# Reshaping a minibinder against a staphylococcal CNA-B domain

Let's begin with the surface our binder covers: a patch of strands and loops on the CNA-B domain of the fibrinogen-binding protein from Staphylococcus epidermidis. It offers a tryptophan, a lysine, and several threonines and glycines.

Here is the target: KTYKIGDYVWEDVDKDGIQNTNDNEKPLSNVLVTLTYPDGTSKSVRTDEDGKYQFDGLKNGLTYKITFETPEGYTPTLKHSGTNPALDSEGNSVWVTINGQDDMTIDSGFYQTP

And here is our starting minibinder, 65 residues long: SPPPLSYDQFRESIRMPANMMRTMGLSDEEREDLREHALRIIRIFQQANPDEPVDPELYEMLMSA

This is the structural model for those sequences.
Amino acid sequence: KTYKIGDYVWEDVDKDGIQNTNDNEKPLSNVLVTLTYPDGTSKSVRTDEDGKYQFDGLKNGLTYKITFETPEGYTPTLKHSGTNPALDSEGNSVWVTINGQDDMTIDSGFYQTP
Amino acid sequence: SPPPLSYDQFRESIRMPANMMRTMGLSDEEREDLREHALRIIRIFQQANPDEPVDPELYEMLMSA
């Protein structure tokens, strides 16, 4: 049995990394997202017109890195991605461990650089 | 409902990050983020399984990587 990781990249129209409200959020398409496997190899996809991405074929109990390339003219928001608030990151990367189910909560936000 | 990982799978979910810290060319920040990530997995497992001892070797592997 294999699992998926996703889900979504969005523009945070509130600037300066302030905790986002959900009232001014839009999808960011064509953002490069890279999955790094435990052996150091990687695979990349780009977000679609709805800001969505996913990786399939992941195995239970393994840890992967998801890296979001910062689009030109944007800055990563400091808001937590997914449902795990302890994954606060100053960079474009997050570690994810498959724990018996798909993880479609790995989201990333960017705001236009002032 | 039953835990998503068996005890053996839990142990491997800690050993793998320790190995990744040694073998992947991670930045210092990435390495420390991974260490904290794996320590959280242990804490979550302990909270869900309070009578199951966690092998001290797992902590040693993480802290020495």
């Amino acid at each position: 049995k294999t699992y998926k990781i996703g889900d979504y990249v969005w523009e945070d129209v509130d600037k300066d990394g302030i905790q986002n409200t959900n009232d001014n959020e839009k999808p960011l398409s064509n953002v490069l997202v890279t999955l790094t496997y435990p052996d150091g190899t990687s695979k990349s996809v780009r977000t679609d017109e709805d800001g969505k991405y996913q990786f399939d074929g992941l195995k239970n109990g393994l840890t992967y890195k998801i890296t979001f390339e910062t689009p030109e003219g944007y800055t990563p928001t400091l808001k937590h991605s997914g449902t795990n608030p302890a994954l606060d990151s100053e960079g474009n990367s997050v570690w994810v461990t498959i724990n018996g189910q798909d993880d479609m909560t790995i989201d990333s936000g960017f705001y236009q650089t002032p | 409902s039953p835990p998503p990982l068996s005890y053996d799978q839990f142990r491997e979910s800690i050993r793998m990050p320790a190995n990744m810290m040694r073998t992947m060319g991670l930045s210092d920040e990435e390495r420390e983020d991974l260490r904290e990530h794996a320590l959280r997995i242990i804490r979550i497992f302990q909270q869900a399984n309070p009578d199951e001892p966690v092998d001290p070797e797992l902590y040693e592997m993480l802290m020495s990587a």

The binder's Met20, Leu26, Leu34 and His37 gather around target Trp95. His37 also hydrogen-bonds to target Thr97, and binder Glu30 forms a salt bridge with target Lys65.

Every structure and outcome here is computed, and none is measured. Each variant is built on the running best and compared with it. Residues belong to the binder unless I call them the target's.

## Ser13→Leu and Met20→Val

This pair likely makes a far looser binder than the starting design, which we keep. In the first helix, Ser13 lies against target Gly61, and Met20 reaches target Pro38, Thr63 and Trp95. The variant cannot be placed reliably. Leucine may crowd the glycine, or the shorter valine may leave a gap.

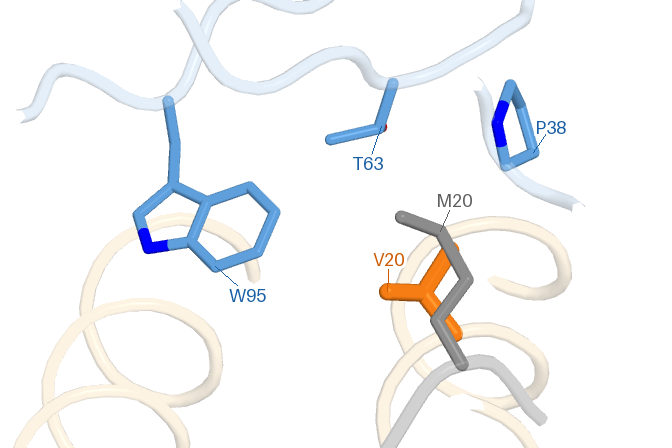
Met20→Val, with the old side chain gray, the new one orange, and target Pro38, Thr63 and Trp95 blue. In every panel, a dashed line is a polar contact in that particular model; only those that persist from model to model count as bonds in the text.

## Leu5→Phe and Ser13→Thr

For these replacements, the predicted call is essentially unchanged binding, so neither stays. Loop residue 5 still meets target Asn99, and residue 13 still meets target Gly61. Threonine is only a little larger than serine, which may be why it fits.

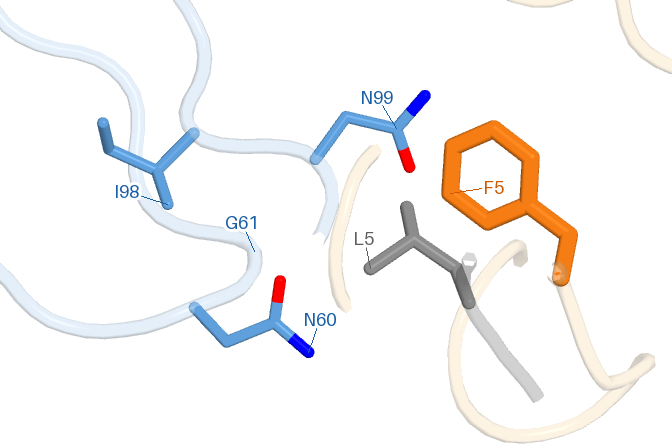
Leu5→Phe beside target Asn60, Gly61, Ile98 and Asn99.

## Gln9→Tyr and Leu26→Ser

With these two, predicted affinity falls sharply, and we keep the starting design. Gln9, in the first helix, only grazes target Asn60, while loop residue Leu26 rests against target Trp95. No dependable placement emerges afterward. Serine may remove nonpolar cover from the tryptophan, though the bulky tyrosine could also be responsible.

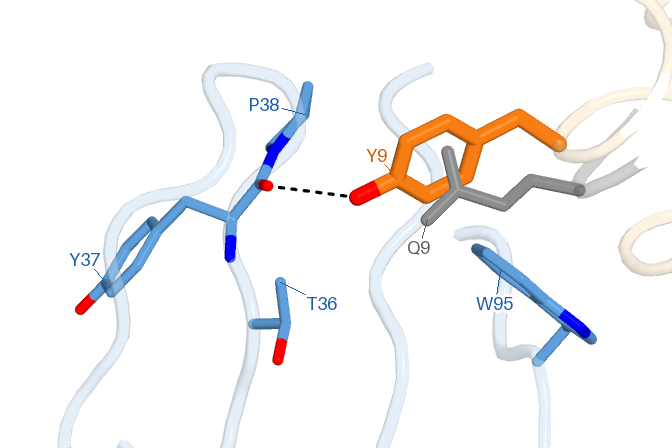
Gln9→Tyr near target Thr36, Tyr37, Pro38 and Trp95, with the old binder laid onto the new pose.

## Ile41→Gln

This replacement is expected to improve binding slightly, and it gives us a new running best. Isoleucine, in the second helix, touches target Thr97. Glutamine keeps that contact and adds a hydrogen bond to target Asn99, while His37 gains one to the backbone of target Trp95. An amide plausibly suits this polar edge better than a hydrocarbon does.

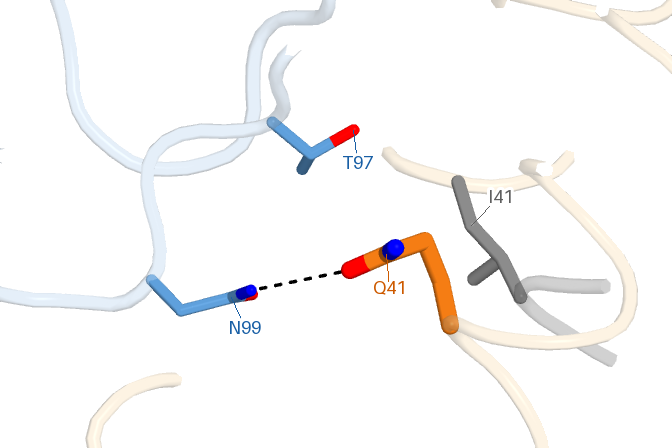
Ile41→Gln with target Thr97 and Asn99.

## Leu5→Met and Pro17→Ala

The predicted effect of this pair is favorable, and both carry forward. Methionine keeps leucine's contacts with target Gly61 and Asn99, though not with target Asn60. Residue 17 only skims target Thr63, before and after. Meanwhile, Ser13 gains a hydrogen bond to the backbone of target Gly61, and Met24 reaches target Trp95. Proline disrupts helical hydrogen bonding, so alanine may let the first helix settle, but this variant cannot divide the credit.

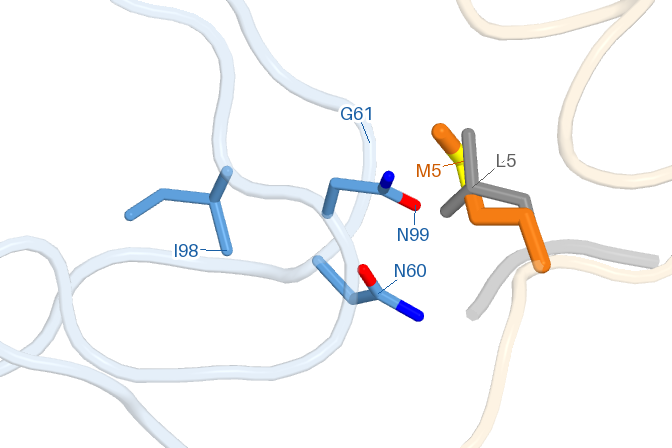
Leu5→Met among target Asn60, Gly61, Ile98 and Asn99.

## Pro2→Leu and His37→Phe

Given these replacements, modelled binding drops steeply, and we discard both. Pro2 brushes target Gly100, whereas leucine meets target Lys1 and Tyr3. In the second helix, phenylalanine keeps histidine's contacts with target Trp95 and Val96 and spreads further, but its ring cannot hydrogen-bond to target Thr97. Ser13's hydrogen bond disappears too. Perhaps broader contact cannot repay those polar losses.

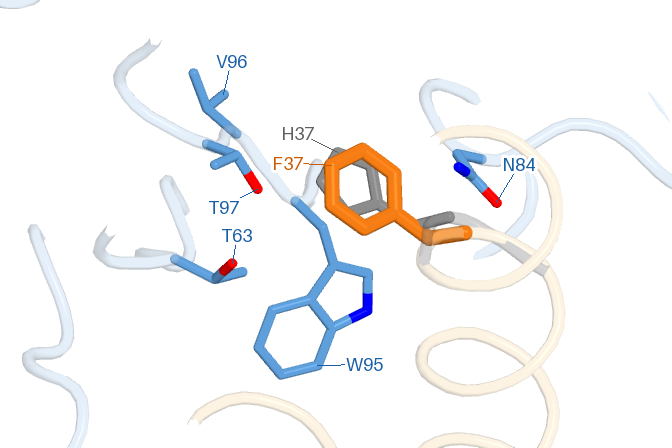
His37→Phe with target Thr63, Asn84, Trp95, Val96 and Thr97.

## Pro3→Ser and His37→Met

These likely make a looser binder, so the running best stands. Where Pro3 hardly reaches target Gly100, serine lies against it and forms a backbone-to-backbone hydrogen bond. Met37 touches target Thr63, Trp95 and Thr97, but again histidine's hydrogen bond is missing, which may be the cost.

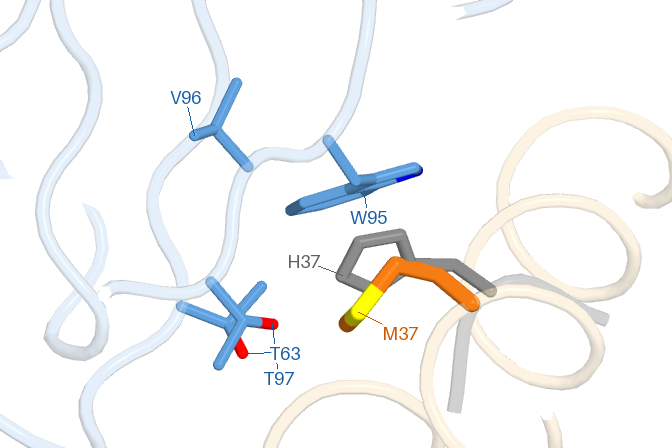
His37→Met against target Thr63, Trp95, Val96 and Thr97.

## Glu30→Trp and Asp33→Phe

Here the predicted call is greatly weakened binding, and neither replacement stays. In the second helix, Glu30 pairs with target Lys65, and Asp33 sits near the similarly charged target Asp88. With aromatic rings in their places, the binder finds no convincing position. Losing the salt bridge or adding so much bulk could outweigh any relief from repulsion.

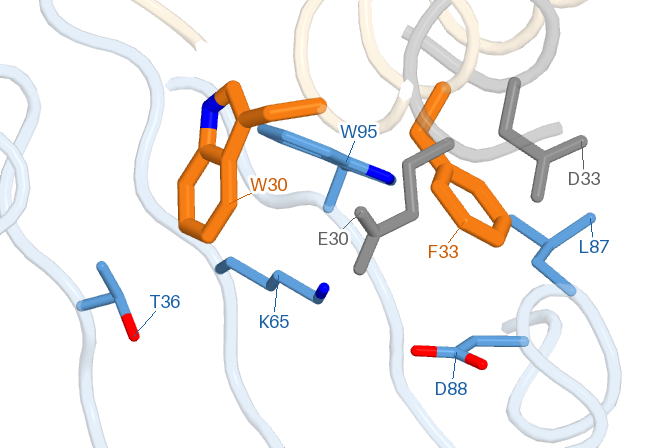
Glu30→Trp and Asp33→Phe near target Lys65, Asp88 and Trp95.

## Pro53→Glu

With this replacement, computed affinity stays about where it was, and we keep proline. Neither side chain at this loop position makes lasting contact with the target, so the new charge probably has little to act on.

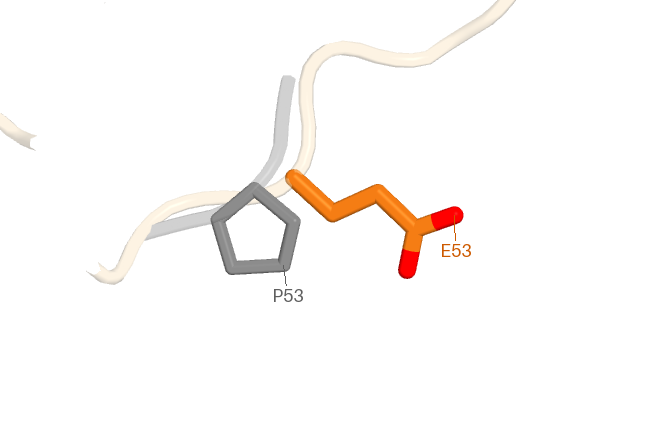
Pro53→Glu, with no target residue close enough to draw.

## Pro3→Gln and Phe10→Leu

This pair is expected to improve binding slightly, and both join the running best. Residue 3 trades a glancing contact with target Gly100 for one with target Asn99. Residue 10, in the first helix, has no stable target contact in either form, and Met24 loses touch with target Trp95. The contacts don't explain this small gain.

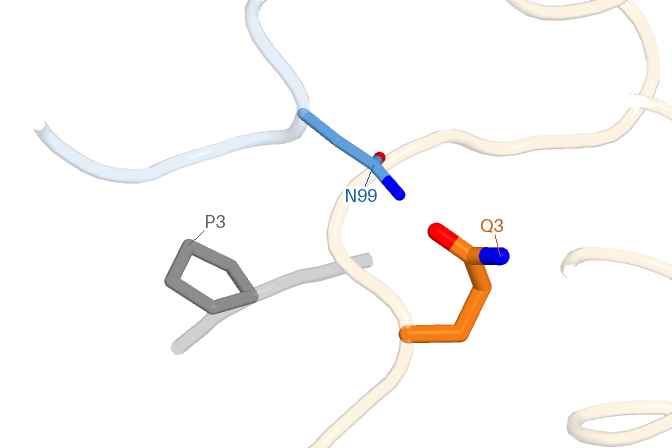
Pro3→Gln near target Asn99, with the old binder laid onto the new pose.

## Leu34→Val and His37→Val

The computed effect of these valines is strongly unfavorable, so we leave them behind. Residue 34, in the second helix, still touches target Trp95. Val37 meets target Thr63, Leu87 and Thr97, but gives up histidine's hydrogen bond and its contacts with target Trp95 and Val96. Those losses may matter, as may valine's poor fit in helices.

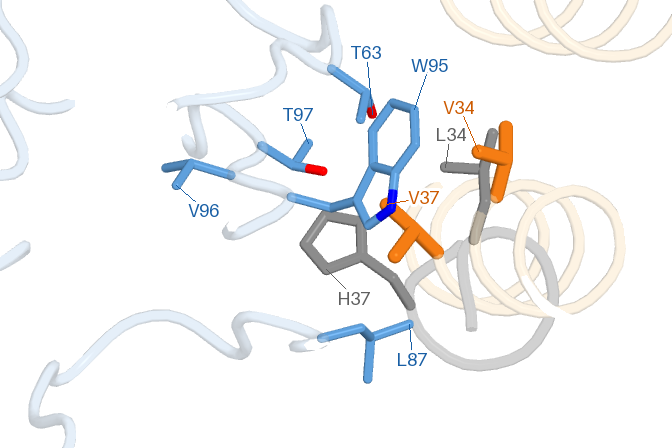
Leu34→Val and His37→Val with target Thr63, Leu87, Trp95, Val96 and Thr97.

## Met5→Leu and Glu29→Gly

Predicted binding stays roughly level with this pair, and neither is kept. Leucine retains methionine's contact with target Asn99 and adds target Gly61. Glu29, in the second helix, has no consistent target partner, while glycine's backbone hydrogen-bonds to target Ser89. Notice that new contacts need not bring a predicted gain.

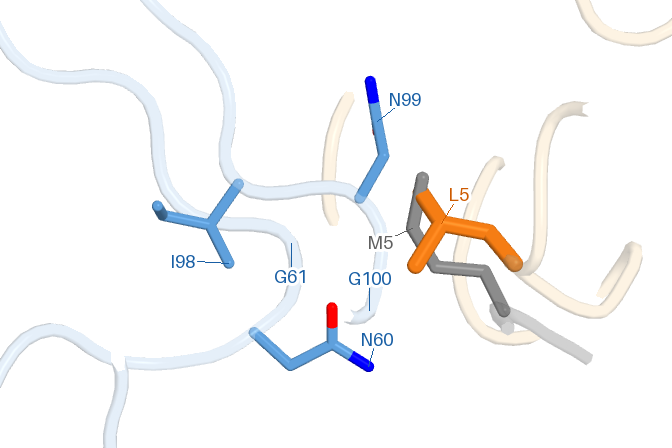
Met5→Leu beside target Asn60, Gly61, Ile98, Asn99 and Gly100.

## Asp33→Tyr

This replacement likely makes the binder neither tighter nor looser, so aspartate stays. In the running best, Asp33 just brushes target Trp95. Tyrosine leans on target Asp88 and hydrogen-bonds to the backbone of target Ser89. A ring can apparently fit here, which points suspicion toward Glu30→Trp in the earlier aromatic pair.

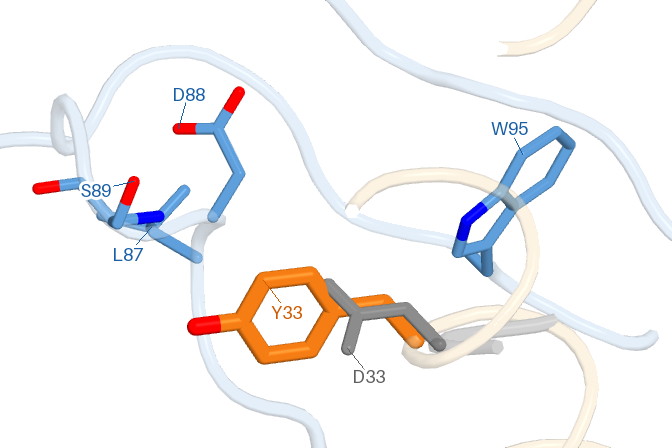
Asp33→Tyr with target Leu87, Asp88, Ser89 and Trp95.

## Met5→Leu

For this replacement alone, the predicted call is little change, and methionine remains. Leucine keeps the contact with target Asn99, adds a backbone hydrogen bond to it, and touches target Gly61. Since reverting costs so little, Pro17→Ala may have driven the earlier gain, although it is never tested alone.

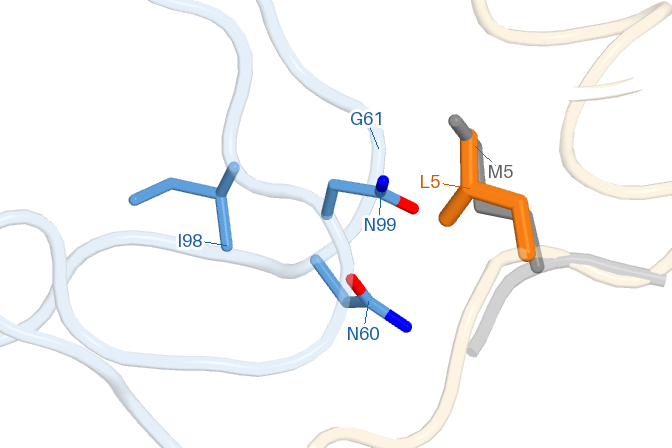
Met5→Leu near target Asn60, Gly61, Ile98 and Asn99.

## Ser13→Trp

With this replacement, predicted affinity falls a long way, and we keep serine. Serine nestles against target Gly61 and hydrogen-bonds to its backbone, whereas the tryptophan variant has no trustworthy placement. This time a single replacement is responsible. The first helix probably runs too close to the target's loop to admit a large ring.

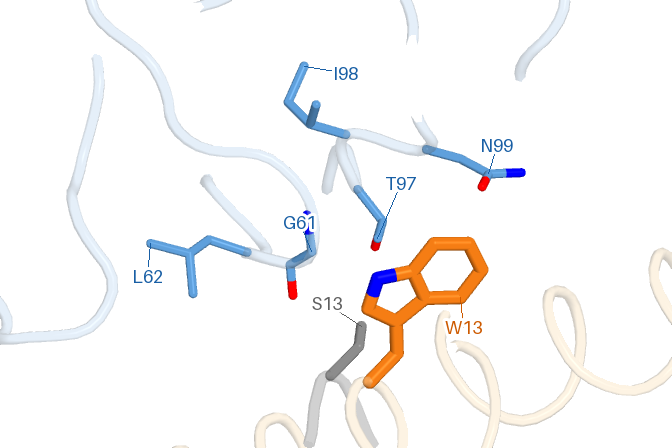
Ser13→Trp with target Gly61, Leu62, Thr97, Ile98 and Asn99.

## Glu60→Arg

This charge reversal is expected to leave binding much as it is, and we don't carry it forward. Residue 60 sits in the third helix, where neither glutamate nor arginine engages the target persistently.

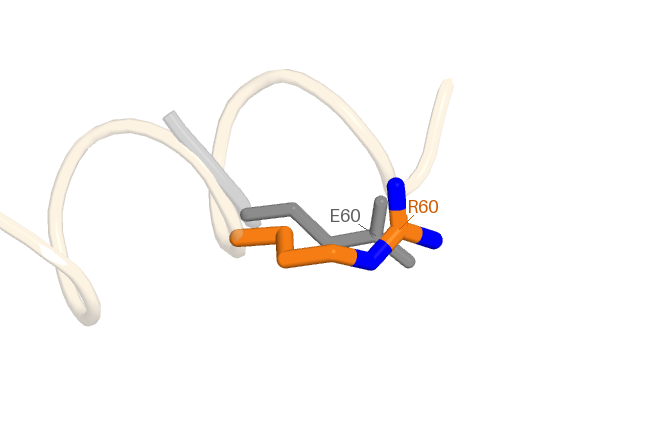
Glu60→Arg, with no target residue near enough to show.

## Ser13→Tyr and Glu30→Asp

Given this pair, modelled binding drops heavily, and the running best holds. Tyrosine still touches target Gly61, but trades serine's hydrogen bond there for bonds to target Asn99 and the backbone of target Ile98. Aspartate preserves the salt bridge to target Lys65. However, the binder shifts, and Gln41 loses contact with target Thr97. Tyrosine's bulk may push it out of place, though aspartate's shorter reach could contribute.

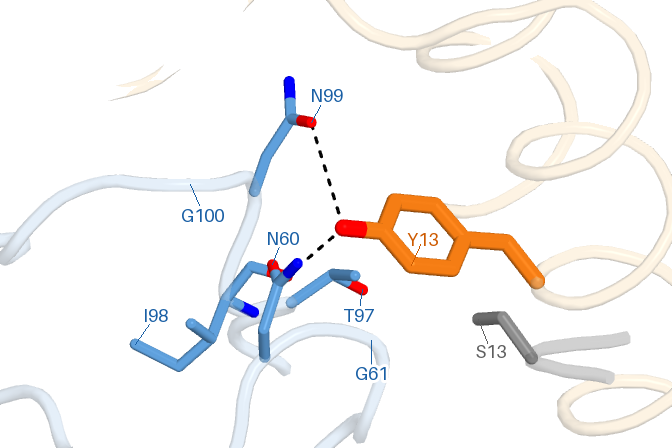
Ser13→Tyr among target Gly61, Thr97, Ile98 and Asn99.

## The final design and what this target wants

The overall best carries Pro3→Gln, Leu5→Met, Phe10→Leu, Pro17→Ala and Ile41→Gln. Its interface is modelled with confidence, and it is predicted to bind far better than the starting design.

Here is its sequence: SPQPMSYDQLRESIRMAANMMRTMGLSDEEREDLREHALRQIRIFQQANPDEPVDPELYEMLMSA

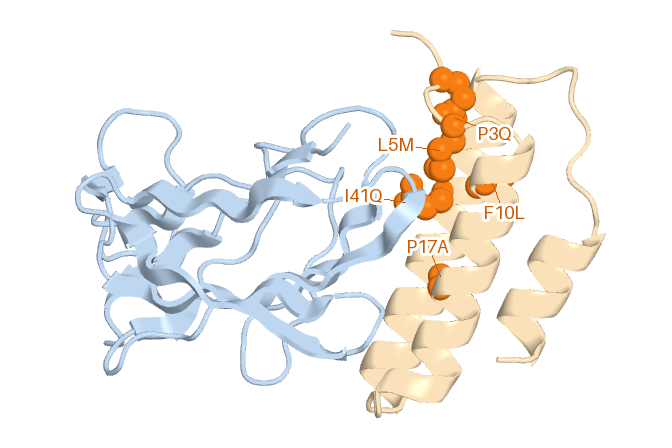
The whole final complex, with the target pale blue, the binder pale orange, and side chains that differ from the start as orange spheres.

So what do the predictions favor? They favor nonpolar cover around target Trp95, supplied by Met20, Leu26 and Leu34, with Met24 against target Gly40. Variants that shorten any of the first three fare much worse, though each carries another replacement too.

Around that center, they favor well-placed polar groups: histidine at 37 to hydrogen-bond with target Thr97, glutamate at 30 facing target Lys65, and, modestly, glutamine at 41 beside target Thr97. The evidence at 30 and 37 also comes only from paired replacements. Position 13 appears to need a small side chain, such as serine, against target Gly61. Position 5 accepts several nonpolar side chains beside target Asn99, and a helix-friendly alanine at 17 may help.

The predictions argue against bulk at 13, against trimming the cover over target Trp95, and against trading His37's hydrogen bond for more nonpolar contact.